# Exploring a minibinder against ribosomal RNA small subunit methyltransferase G

The target is ribosomal RNA small subunit methyltransferase G from Nautiliales.

Target sequence: MNKFDIFTNELLKWNKVHKFTNYKTPEEIREQIEDSLYPLEKIKHYKTALDIGTGAGFPGLVLAIAMPETKWYLVEPLKKRYSFLNYMKIKLNLDNVKIVPSRLEKADIDPVELITTRAVMPTSKIIEISRPYLEKNGKILLYKGSNALEELKEAKVNAEIISKGNRNYIFIKDI

Starting binder: MKTFEEQIAEAKRAGPEALRAKKQEVLDFFEREGQDADLIRDLFLSVPPDKLEELARAIRGLFGDPLIEKFERQ

Co-folded model of the target and the binder:
């Protein structure tokens, strides 16, 4: 059984106890794993990364499983959620992962090359809180739905967009 | 009063028989409290002994401080 199968089974089990997500079936969770991994080829070369608001594992834990050569900081303030992430780190033996139990603004993390998030937050706010945690020439990768283009126009940033259906994966290059 | 995490670490240092007995004590407590003992059994089976202290911290977060504090007081 591969690590994604183990993660899927554990999330289904623990979701009945804590309702971390609305995902009720293995197929729904696999869809979220596929969504998390869609931009993988564009990011797998980074050495350090940070995920804002990993929640029950998306995208940060999924990316950390797929990128074992990358040091991942998974920033999650909610105790039941970061405890679940810690359990997954232990069970999956993810030595490249550090769970950071705080809001990003309070985190004591050295700057990283890549910041990811699926958090429901305006793009301008994500950039603001991320800036102290980005290395020079670091990138922000946003996982967004259908309104991505409107948000980018309002934020007035340069970005590369990769799309699949109504999903958008936005690379912001400005600090 | 020793914390749950301290009790697990102590049992691990005391050897396999002590660790087995502590795990059974935890399982029996969870059953008495009406918790799903299969969840805690699966957690203990999921990790090797050298990760048990990290697991104990995760157990506190997953099941909640009030339950674990009740175990600590017994």
């Amino acid at each position: 059984m591969n690590k994604f199968d183990i993660f899927t089974n554990e999330l289904l089990k623990w979701n009945k106890v804590h309702k971390f997500t609305n995902y009720k079936t293995p197929e729904e969770i696999r869809e979220q794993i596929e969504d998390s991994l869609y931009p993988l080829e564009k990011i797998k070369h980074y050495k350090t990364a940070l995920d804002i608001g990993t929640g029950a594992g998306f995208p940060g834990l999924v990316l950390a499983i797929a990128m074992p050569e990358t040091k991942w900081y998974l920033v999650e303030p909610l105790k039941k959620r970061y405890s679940f992430l810690n359990y997954m780190k232990i069970k999956l033996n993810l030595d490249n992962v550090k769970i950071v139990p705080s809001r990003l603004e309070k985190a004591d993390i050295d700057p990283v090359e890549l910041i990811t998030t699926r958090a429901v937050m305006p793009t301008s706010k994500i950039i603001e809180i991320s800036r102290p945690y980005l290395e020079k020439n670091g990138k922000i990768l946003l996982y967004k739905g259908s309104n991505a283009l409107e948000e980018l126009k309002e934020a007035k940033v340069n970005a590369e967009i990769i799309s699949k259906g109504n999903r958008n994966y936005i690379f912001i290059k400005d600090i | 009063m020793k914390t749950f995490e301290e009790q697990i670490a102590e049992a691990k240092r005391a050897g396999p028989e002590a660790l087995r007995a502590k795990k059974q004590e935890v399982l029996d407590f969870f059953e008495r409290e009406g918790q799903d003992a299969d969840l805690i059994r699966d957690l203990f089976l999921s990790v090797p002994p050298d990760k048990l202290e990290e697991l104990a911290r995760a157990i506190r977060g997953l099941f909640g401080d009030p339950l674990i504090e009740k175990f600590e007081r017994q």

Nothing here has been tested at the bench: all structures and effects on binding are computed predictions.

## Candidate 1: p.Asp42Gln + p.Leu55Tyr

Predicted affinity decreases sharply, and the model finds no reliable binding mode. In the starting binder, Asp42 on helix 3 forms a salt bridge with target Lys13, while Leu55 on helix 4 grazes target Tyr87 and Ile90. Losing the charge or crowding in a ring could each be responsible.

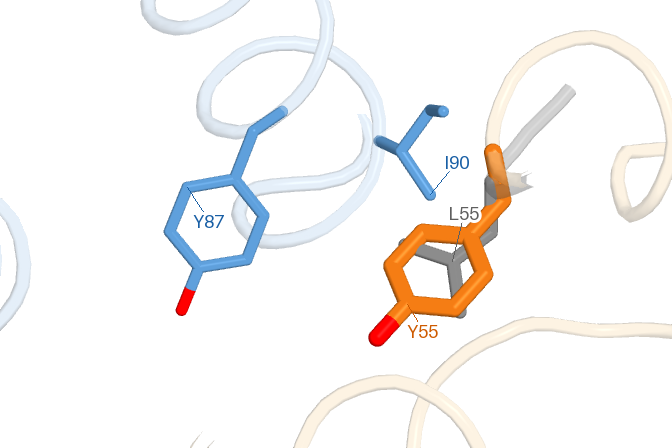
Binder p.Leu55Tyr beside target Tyr87 and Ile90, with the old side chain gray, the new one orange and target residues blue. In every panel, a dashed line is a polar contact in that particular model; only those that persist from model to model count as bonds in the text.

## Candidate 2: p.Ala37Pro + p.Pro66Glu

This pair is expected to enhance affinity and becomes the baseline. Binder positions 37 and 66, on helices 3 and 5, make no lasting contact with the target before or after. Proline restricts the backbone, so the effect may come through the binder's own shape.

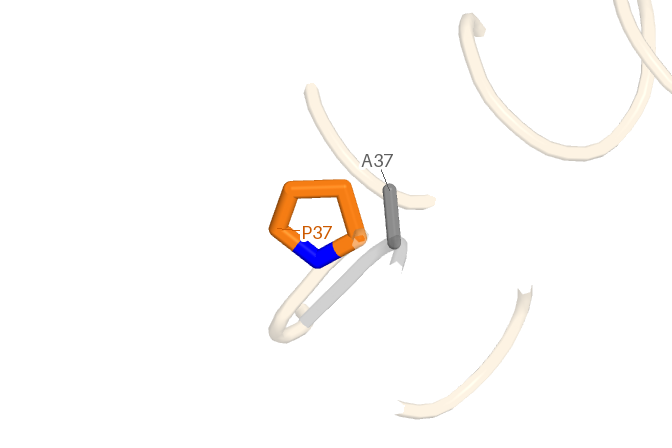
Binder p.Ala37Pro, with no target residue near enough to draw.

## Candidate 3: p.Leu43Lys + p.Ser46Tyr + p.Phe63Glu

The candidate ranks far lower and cannot be placed with confidence. In the baseline, Leu43 rests against target Trp14 and Tyr87, Phe63 against Trp14, and Ser46 hydrogen-bonds to target Tyr87 and Lys91. Putting charges against aromatic rings is a plausible cost, as is enlarging the serine.

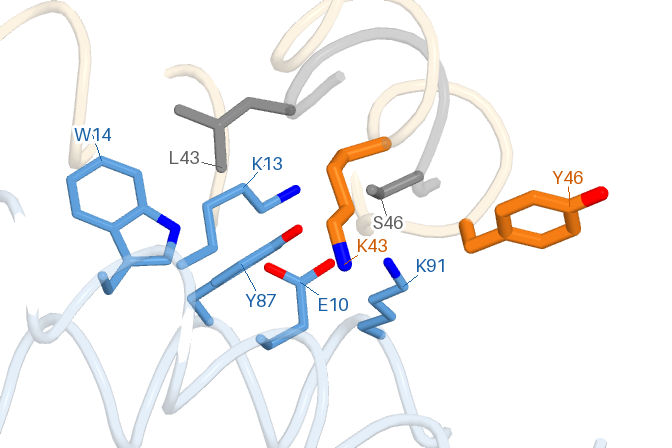
Binder p.Ser46Tyr + p.Leu43Lys overlaid on the earlier pose, near target Trp14, Tyr87 and Lys91.

## Candidate 4: p.Ala58Lys + p.Phe63Ile

These replacements score far below the baseline, leaving the complex uncertain. The binder's small Ala58 lies against target Tyr87, where a long, charged lysine may not fit. Branched isoleucine may also be a poor substitute for binder Phe63 at target Trp14.

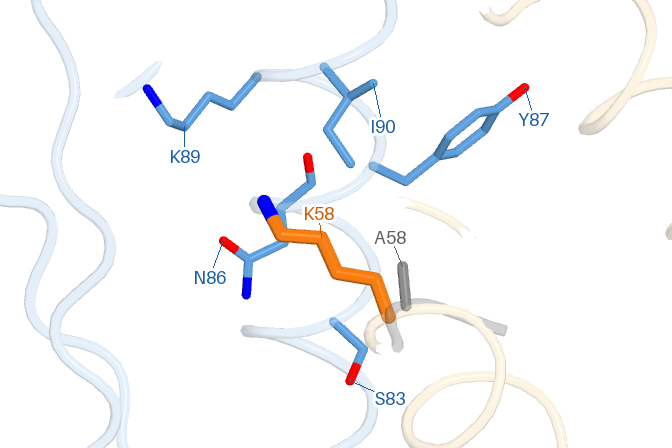
Binder p.Ala58Lys overlaid on the earlier pose, near target Asn86, Tyr87 and Ile90.

## Candidate 5: p.Leu39Phe + p.Lys51Tyr + p.Asp65Gln

A large loss of affinity is predicted, with no dependable pose. Binder Leu39 normally touches target Lys13 and Trp14, binder Lys51 meets target Ile90 and Asn93, and binder Asp65 pairs with target Lys79. Added bulk and lost charge arrive together, so neither can be singled out.

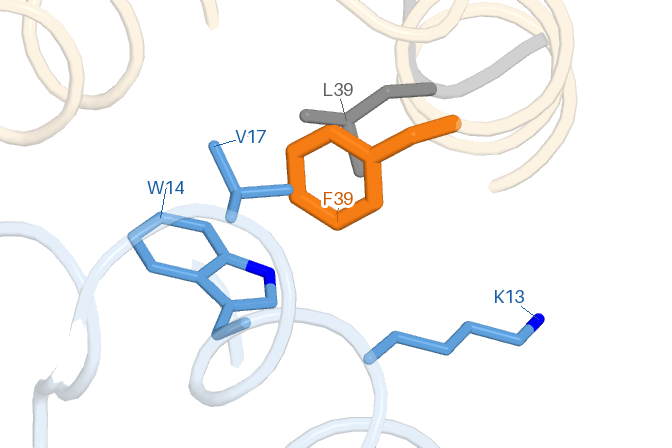
Binder p.Leu39Phe beside target Lys13, Trp14 and Val17.

## Candidate 6: p.Leu43Phe + p.Phe44Leu

This swap on helix 3 scores far above the baseline and is carried forward. Binder residue 43 moves from target Trp14 and Tyr87 to Tyr87, Ile90 and Lys91, while residue 44 still has no regular target contact.

The helix appears to reseat. Binder Ile40 now reaches target Trp14, and binder Leu39 gains target Val17 and a backbone hydrogen bond to Tyr87. Binder Asp42 loses its salt bridge, and Ser46 its hydrogen bond to target Tyr87 and packing on Lys91. Better nonpolar coverage may outweigh those losses, though neither replacement can be credited alone.

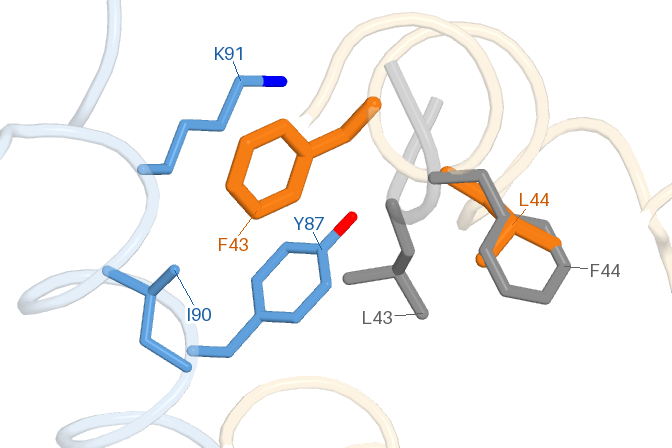
Binder p.Leu43Phe + p.Phe44Leu near target Tyr87, Ile90 and Lys91, with the old binder overlaid on the new pose.

## Candidate 7: p.Ile40Val + p.Phe63Met

Predicted affinity decreases. Binder Val40 keeps isoleucine's contacts with target Trp14 and Tyr87, and Met63 keeps phenylalanine's with Trp14. Binder Leu39 even adds a backbone hydrogen bond to target Lys13, so the contacts do not account for the drop.

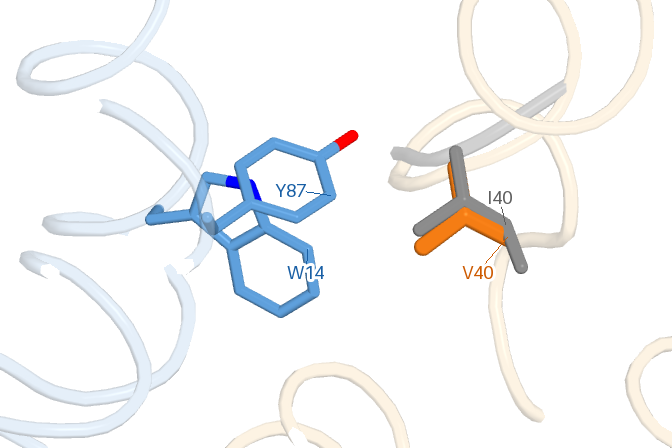
Binder p.Ile40Val beside target Trp14 and Tyr87.

## Candidate 8: p.Ile40Thr + p.Phe43Leu + p.Glu54Gln

This combination is expected to reduce affinity. The binder's polar Thr40 lets go of target Trp14 and Tyr87, and Leu43 slips back onto them, while Gln54 stays on target Ile90. Binder Asp42 regains target Lys13 but nears the like-charged Glu10, and binder Leu39 loses its backbone bond to target Tyr87. Helix 3 seems to revert, perhaps for want of a nonpolar residue at 40.

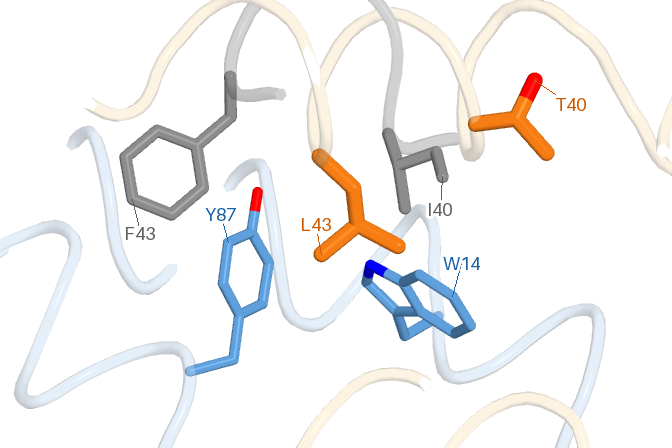
Binder p.Phe43Leu + p.Ile40Thr near target Trp14 and Tyr87, with the old binder overlaid on the new pose.

## Candidate 9: p.Ile40Val + p.Phe43Leu + p.Phe63Met

The trio ranks higher and becomes the baseline. Binder Leu43 keeps phenylalanine's contacts with target Tyr87, Ile90 and Lys91. Binder Val40 and Met63 both touch target Trp14, although residue 40 no longer reaches Tyr87.

Only p.Phe43Leu separates this from candidate 7, so leucine is preferred alongside Val40 and Met63. It may fill the same patch more comfortably.

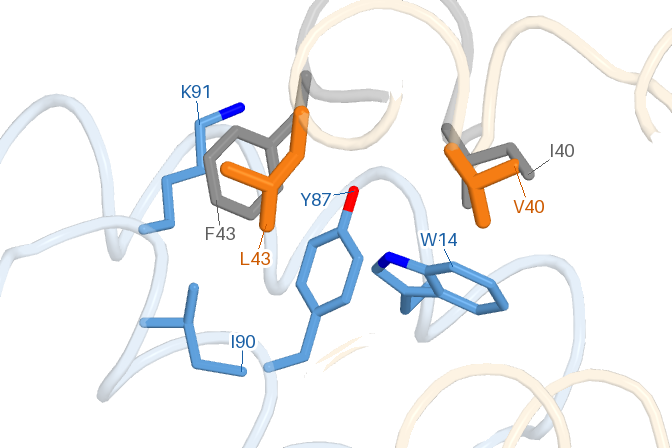
Binder p.Phe43Leu + p.Ile40Val beside target Trp14, Tyr87, Ile90 and Lys91.

## Candidate 10: p.Leu43Phe + p.Lys51Tyr + p.Glu54Arg

Predicted affinity falls steeply, and no convincing complex emerges. In the baseline, Lys51 forms a salt bridge with target Asp95, and Glu54 with target Lys89. Tyrosine removes the first pairing and arginine makes the second repulsive, probably compounding the return to Phe43.

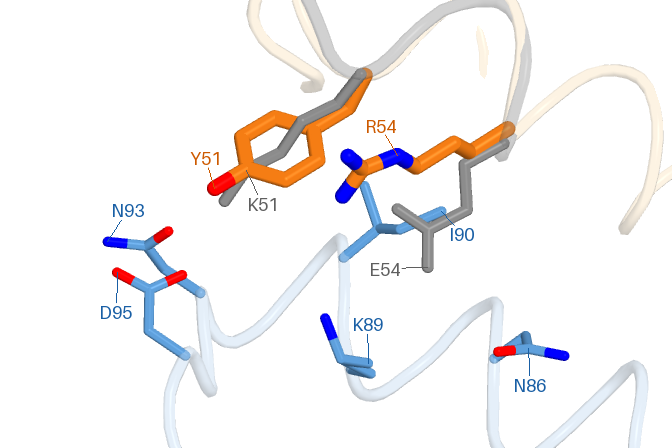
Binder p.Lys51Tyr + p.Glu54Arg overlaid on the earlier pose, near target Lys89, Ile90, Asn93 and Asp95.

## Candidate 11: p.Lys51Gln + p.Ala58Glu

The pair ranks far lower, with its placement unresolved. Glutamine lacks the charge that binder Lys51 offers target Asp95. Glutamate, meanwhile, may be too large and polar for binder Ala58's spot against target Asn86 and Tyr87.

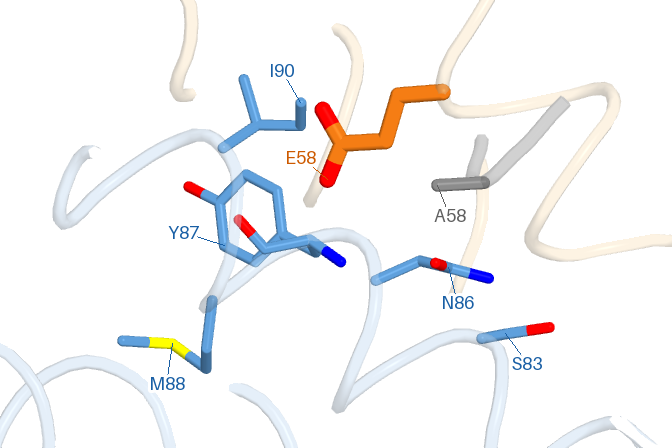
Binder p.Ala58Glu beside target Asn86, Tyr87 and Ile90.

## Candidate 12: p.Asp38Ala + p.Leu39Tyr

This candidate scores far below the baseline. Binder residue 38 only brushes target Lys13 in either form. Binder Tyr39 retains leucine's contacts with target Lys13, Trp14 and Val17, and the backbone bond to Tyr87. The contacts leave this large loss unexplained.

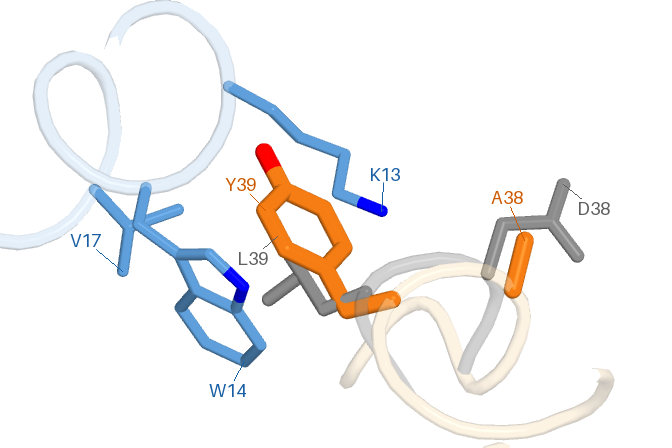
Binder p.Leu39Tyr + p.Asp38Ala beside target Lys13, Trp14 and Val17.

## Candidate 13: p.Lys51Arg + p.Asp65Ser

These replacements are expected to reduce affinity greatly. Binder Arg51 keeps target Ile90 and Asn93, but loses the Asp95 salt bridge and approaches the positive Lys89. Binder Ser65 offers target Lys79 a hydrogen bond in place of a salt bridge.

Helix 3 also drifts toward its original contacts, with binder Val40 leaving target Trp14 and binder Leu39 leaving target Val17 and Tyr87. Preserving a charge, it seems, need not preserve its pairing.

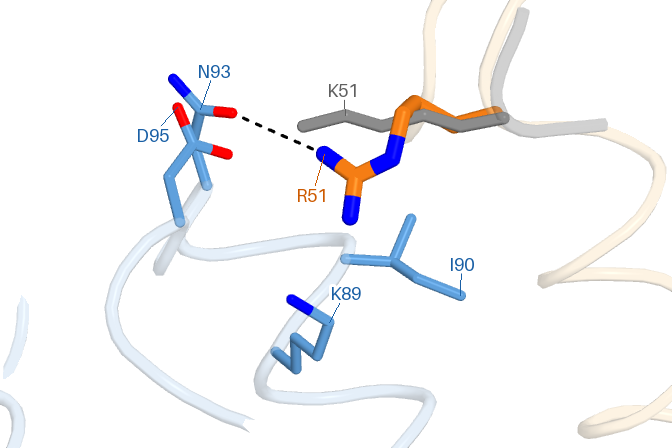
Binder p.Lys51Arg beside target Lys89, Ile90, Asn93 and Asp95.

## Candidate 14: p.Glu54Val + p.Leu62Ala

Predicted affinity plunges, and the pose becomes unreliable. Binder Leu62 nestles among target Trp14, Ser83, Phe84 and Tyr87, with a backbone hydrogen bond to His18. Alanine probably leaves that pocket underfilled, while valine cannot maintain binder Glu54's salt bridge to target Lys89.

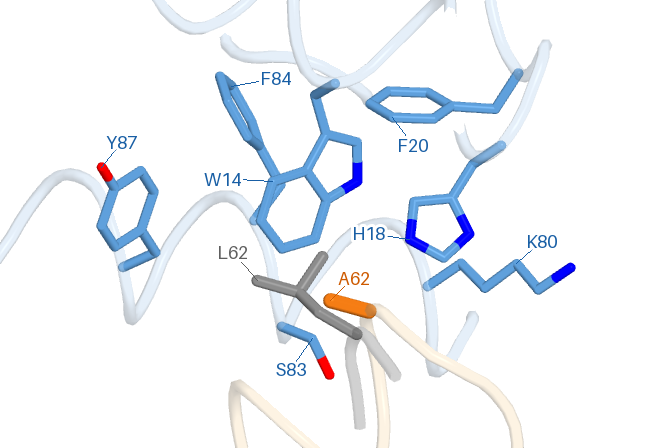
Binder p.Leu62Ala among target Trp14, His18, Ser83, Phe84 and Tyr87.

## Candidate 15: p.Leu43Val + p.Glu54Met

The candidate ranks lower. The binder's shorter Val43 keeps target Tyr87 and Lys91 but misses Ile90, as does binder Lys51 now. Binder Met54 lies along target Lys89 and Ile90 without a salt bridge. Thinner coverage of Ile90 and the missing charge may both contribute.

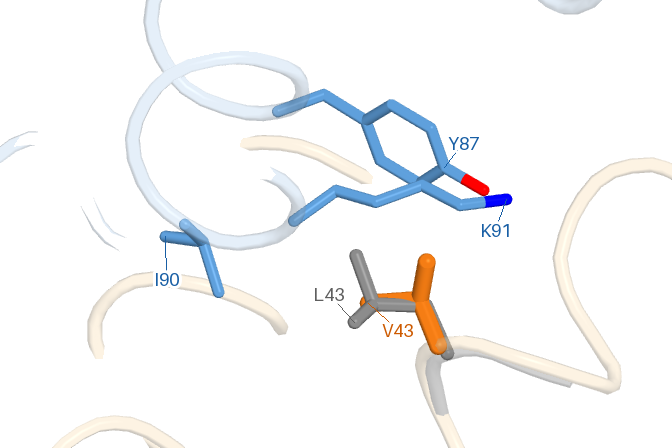
Binder p.Leu43Val beside target Tyr87, Ile90 and Lys91.

## Candidate 16: p.Lys51Asp + p.Leu62Ala

A major drop in affinity is expected, and the model cannot settle on a pose. Aspartate at binder position 51 would face the equally negative target Asp95. Alanine again removes most of the side chain that binder Leu62 fits into the target's aromatic pocket.

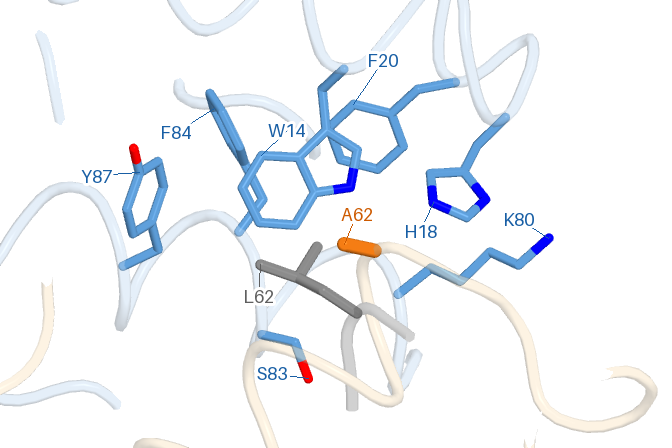
Binder p.Leu62Ala beside target Trp14, Phe84 and Tyr87.

## Candidate 17: p.Asp38Leu + p.Lys51Met

This pair scores far below the baseline, without a trustworthy complex. Methionine could mimic binder Lys51's packing on target Ile90, but not its charged tip's bonds to target Asn93 and Asp95. Binder Asp38 only skims target Lys13, yet its replacement may matter too.

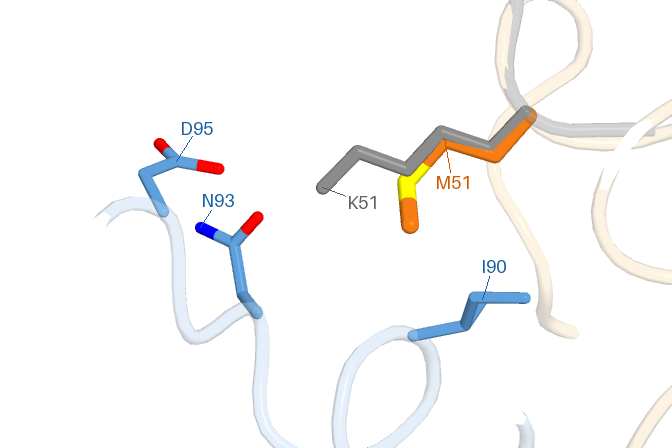
Binder p.Lys51Met overlaid on the earlier pose, near target Ile90, Asn93 and Asp95.

## Candidate 18: p.Val40Met + p.Leu62Phe

Predicted affinity decreases substantially, with no credible docking arrangement. Binder Val40 and Leu62 both contact target Trp14 in the baseline. Enlarging them together may overcrowd that ring and the pocket beside it.

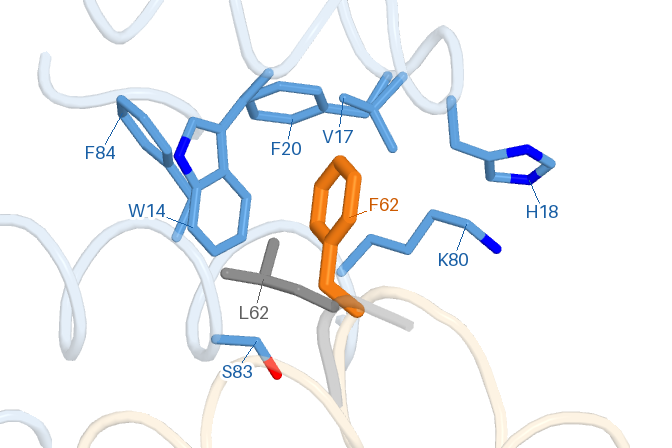
Binder p.Leu62Phe among target Trp14, His18, Phe20 and Phe84.

## The resulting design

Candidate 9 is the best overall, ranking far higher than the start with a confidently predicted interface. It carries p.Ala37Pro + p.Ile40Val + p.Phe44Leu + p.Phe63Met + p.Pro66Glu, with position 43 back to leucine.

Final binder: MKTFEEQIAEAKRAGPEALRAKKQEVLDFFEREGQDPDLVRDLLLSVPPDKLEELARAIRGLMGDELIEKFERQ

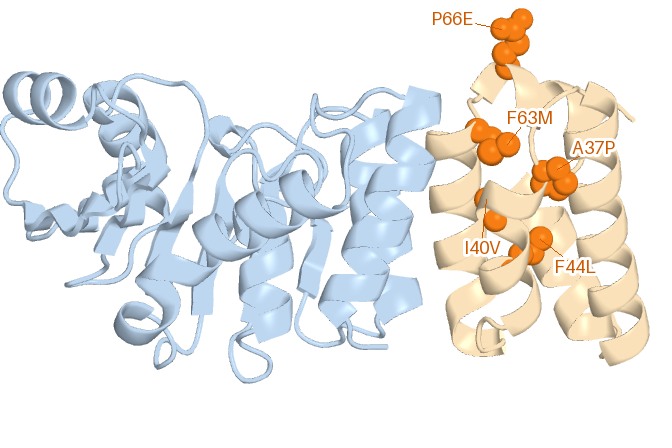
The final complex, with the target pale blue, the binder pale orange and side chains that differ from the start as orange spheres.

## What this target wants from a binder

The predictions favor nonpolar coverage of target Trp14, Tyr87 and Ile90 by binder helices 3 and 4. On helix 3, that means Leu39, a branched hydrophobic residue at 40, and leucine at 43 when paired with Val40 and Met63. On helix 4, it means Leu55, a small Ala58, Leu62 in the aromatic pocket, and methionine or phenylalanine at 63, depending on its neighbors.

Around that core, they favor matched charges: binder Lys51 with target Asp95, binder Glu54 with target Lys89, and binder Asp65 with target Lys79. Pro37, Leu44 and Glu66 are worth keeping in the binder despite lacking steady target contact.

Lower-ranking candidates put charges into the nonpolar core, aromatic rings at binder positions 39 or 55, a smaller or larger residue at 62, or a substitute for Lys51, even arginine. Because replacements always come in groups, these are patterns to avoid rather than verdicts on single residues.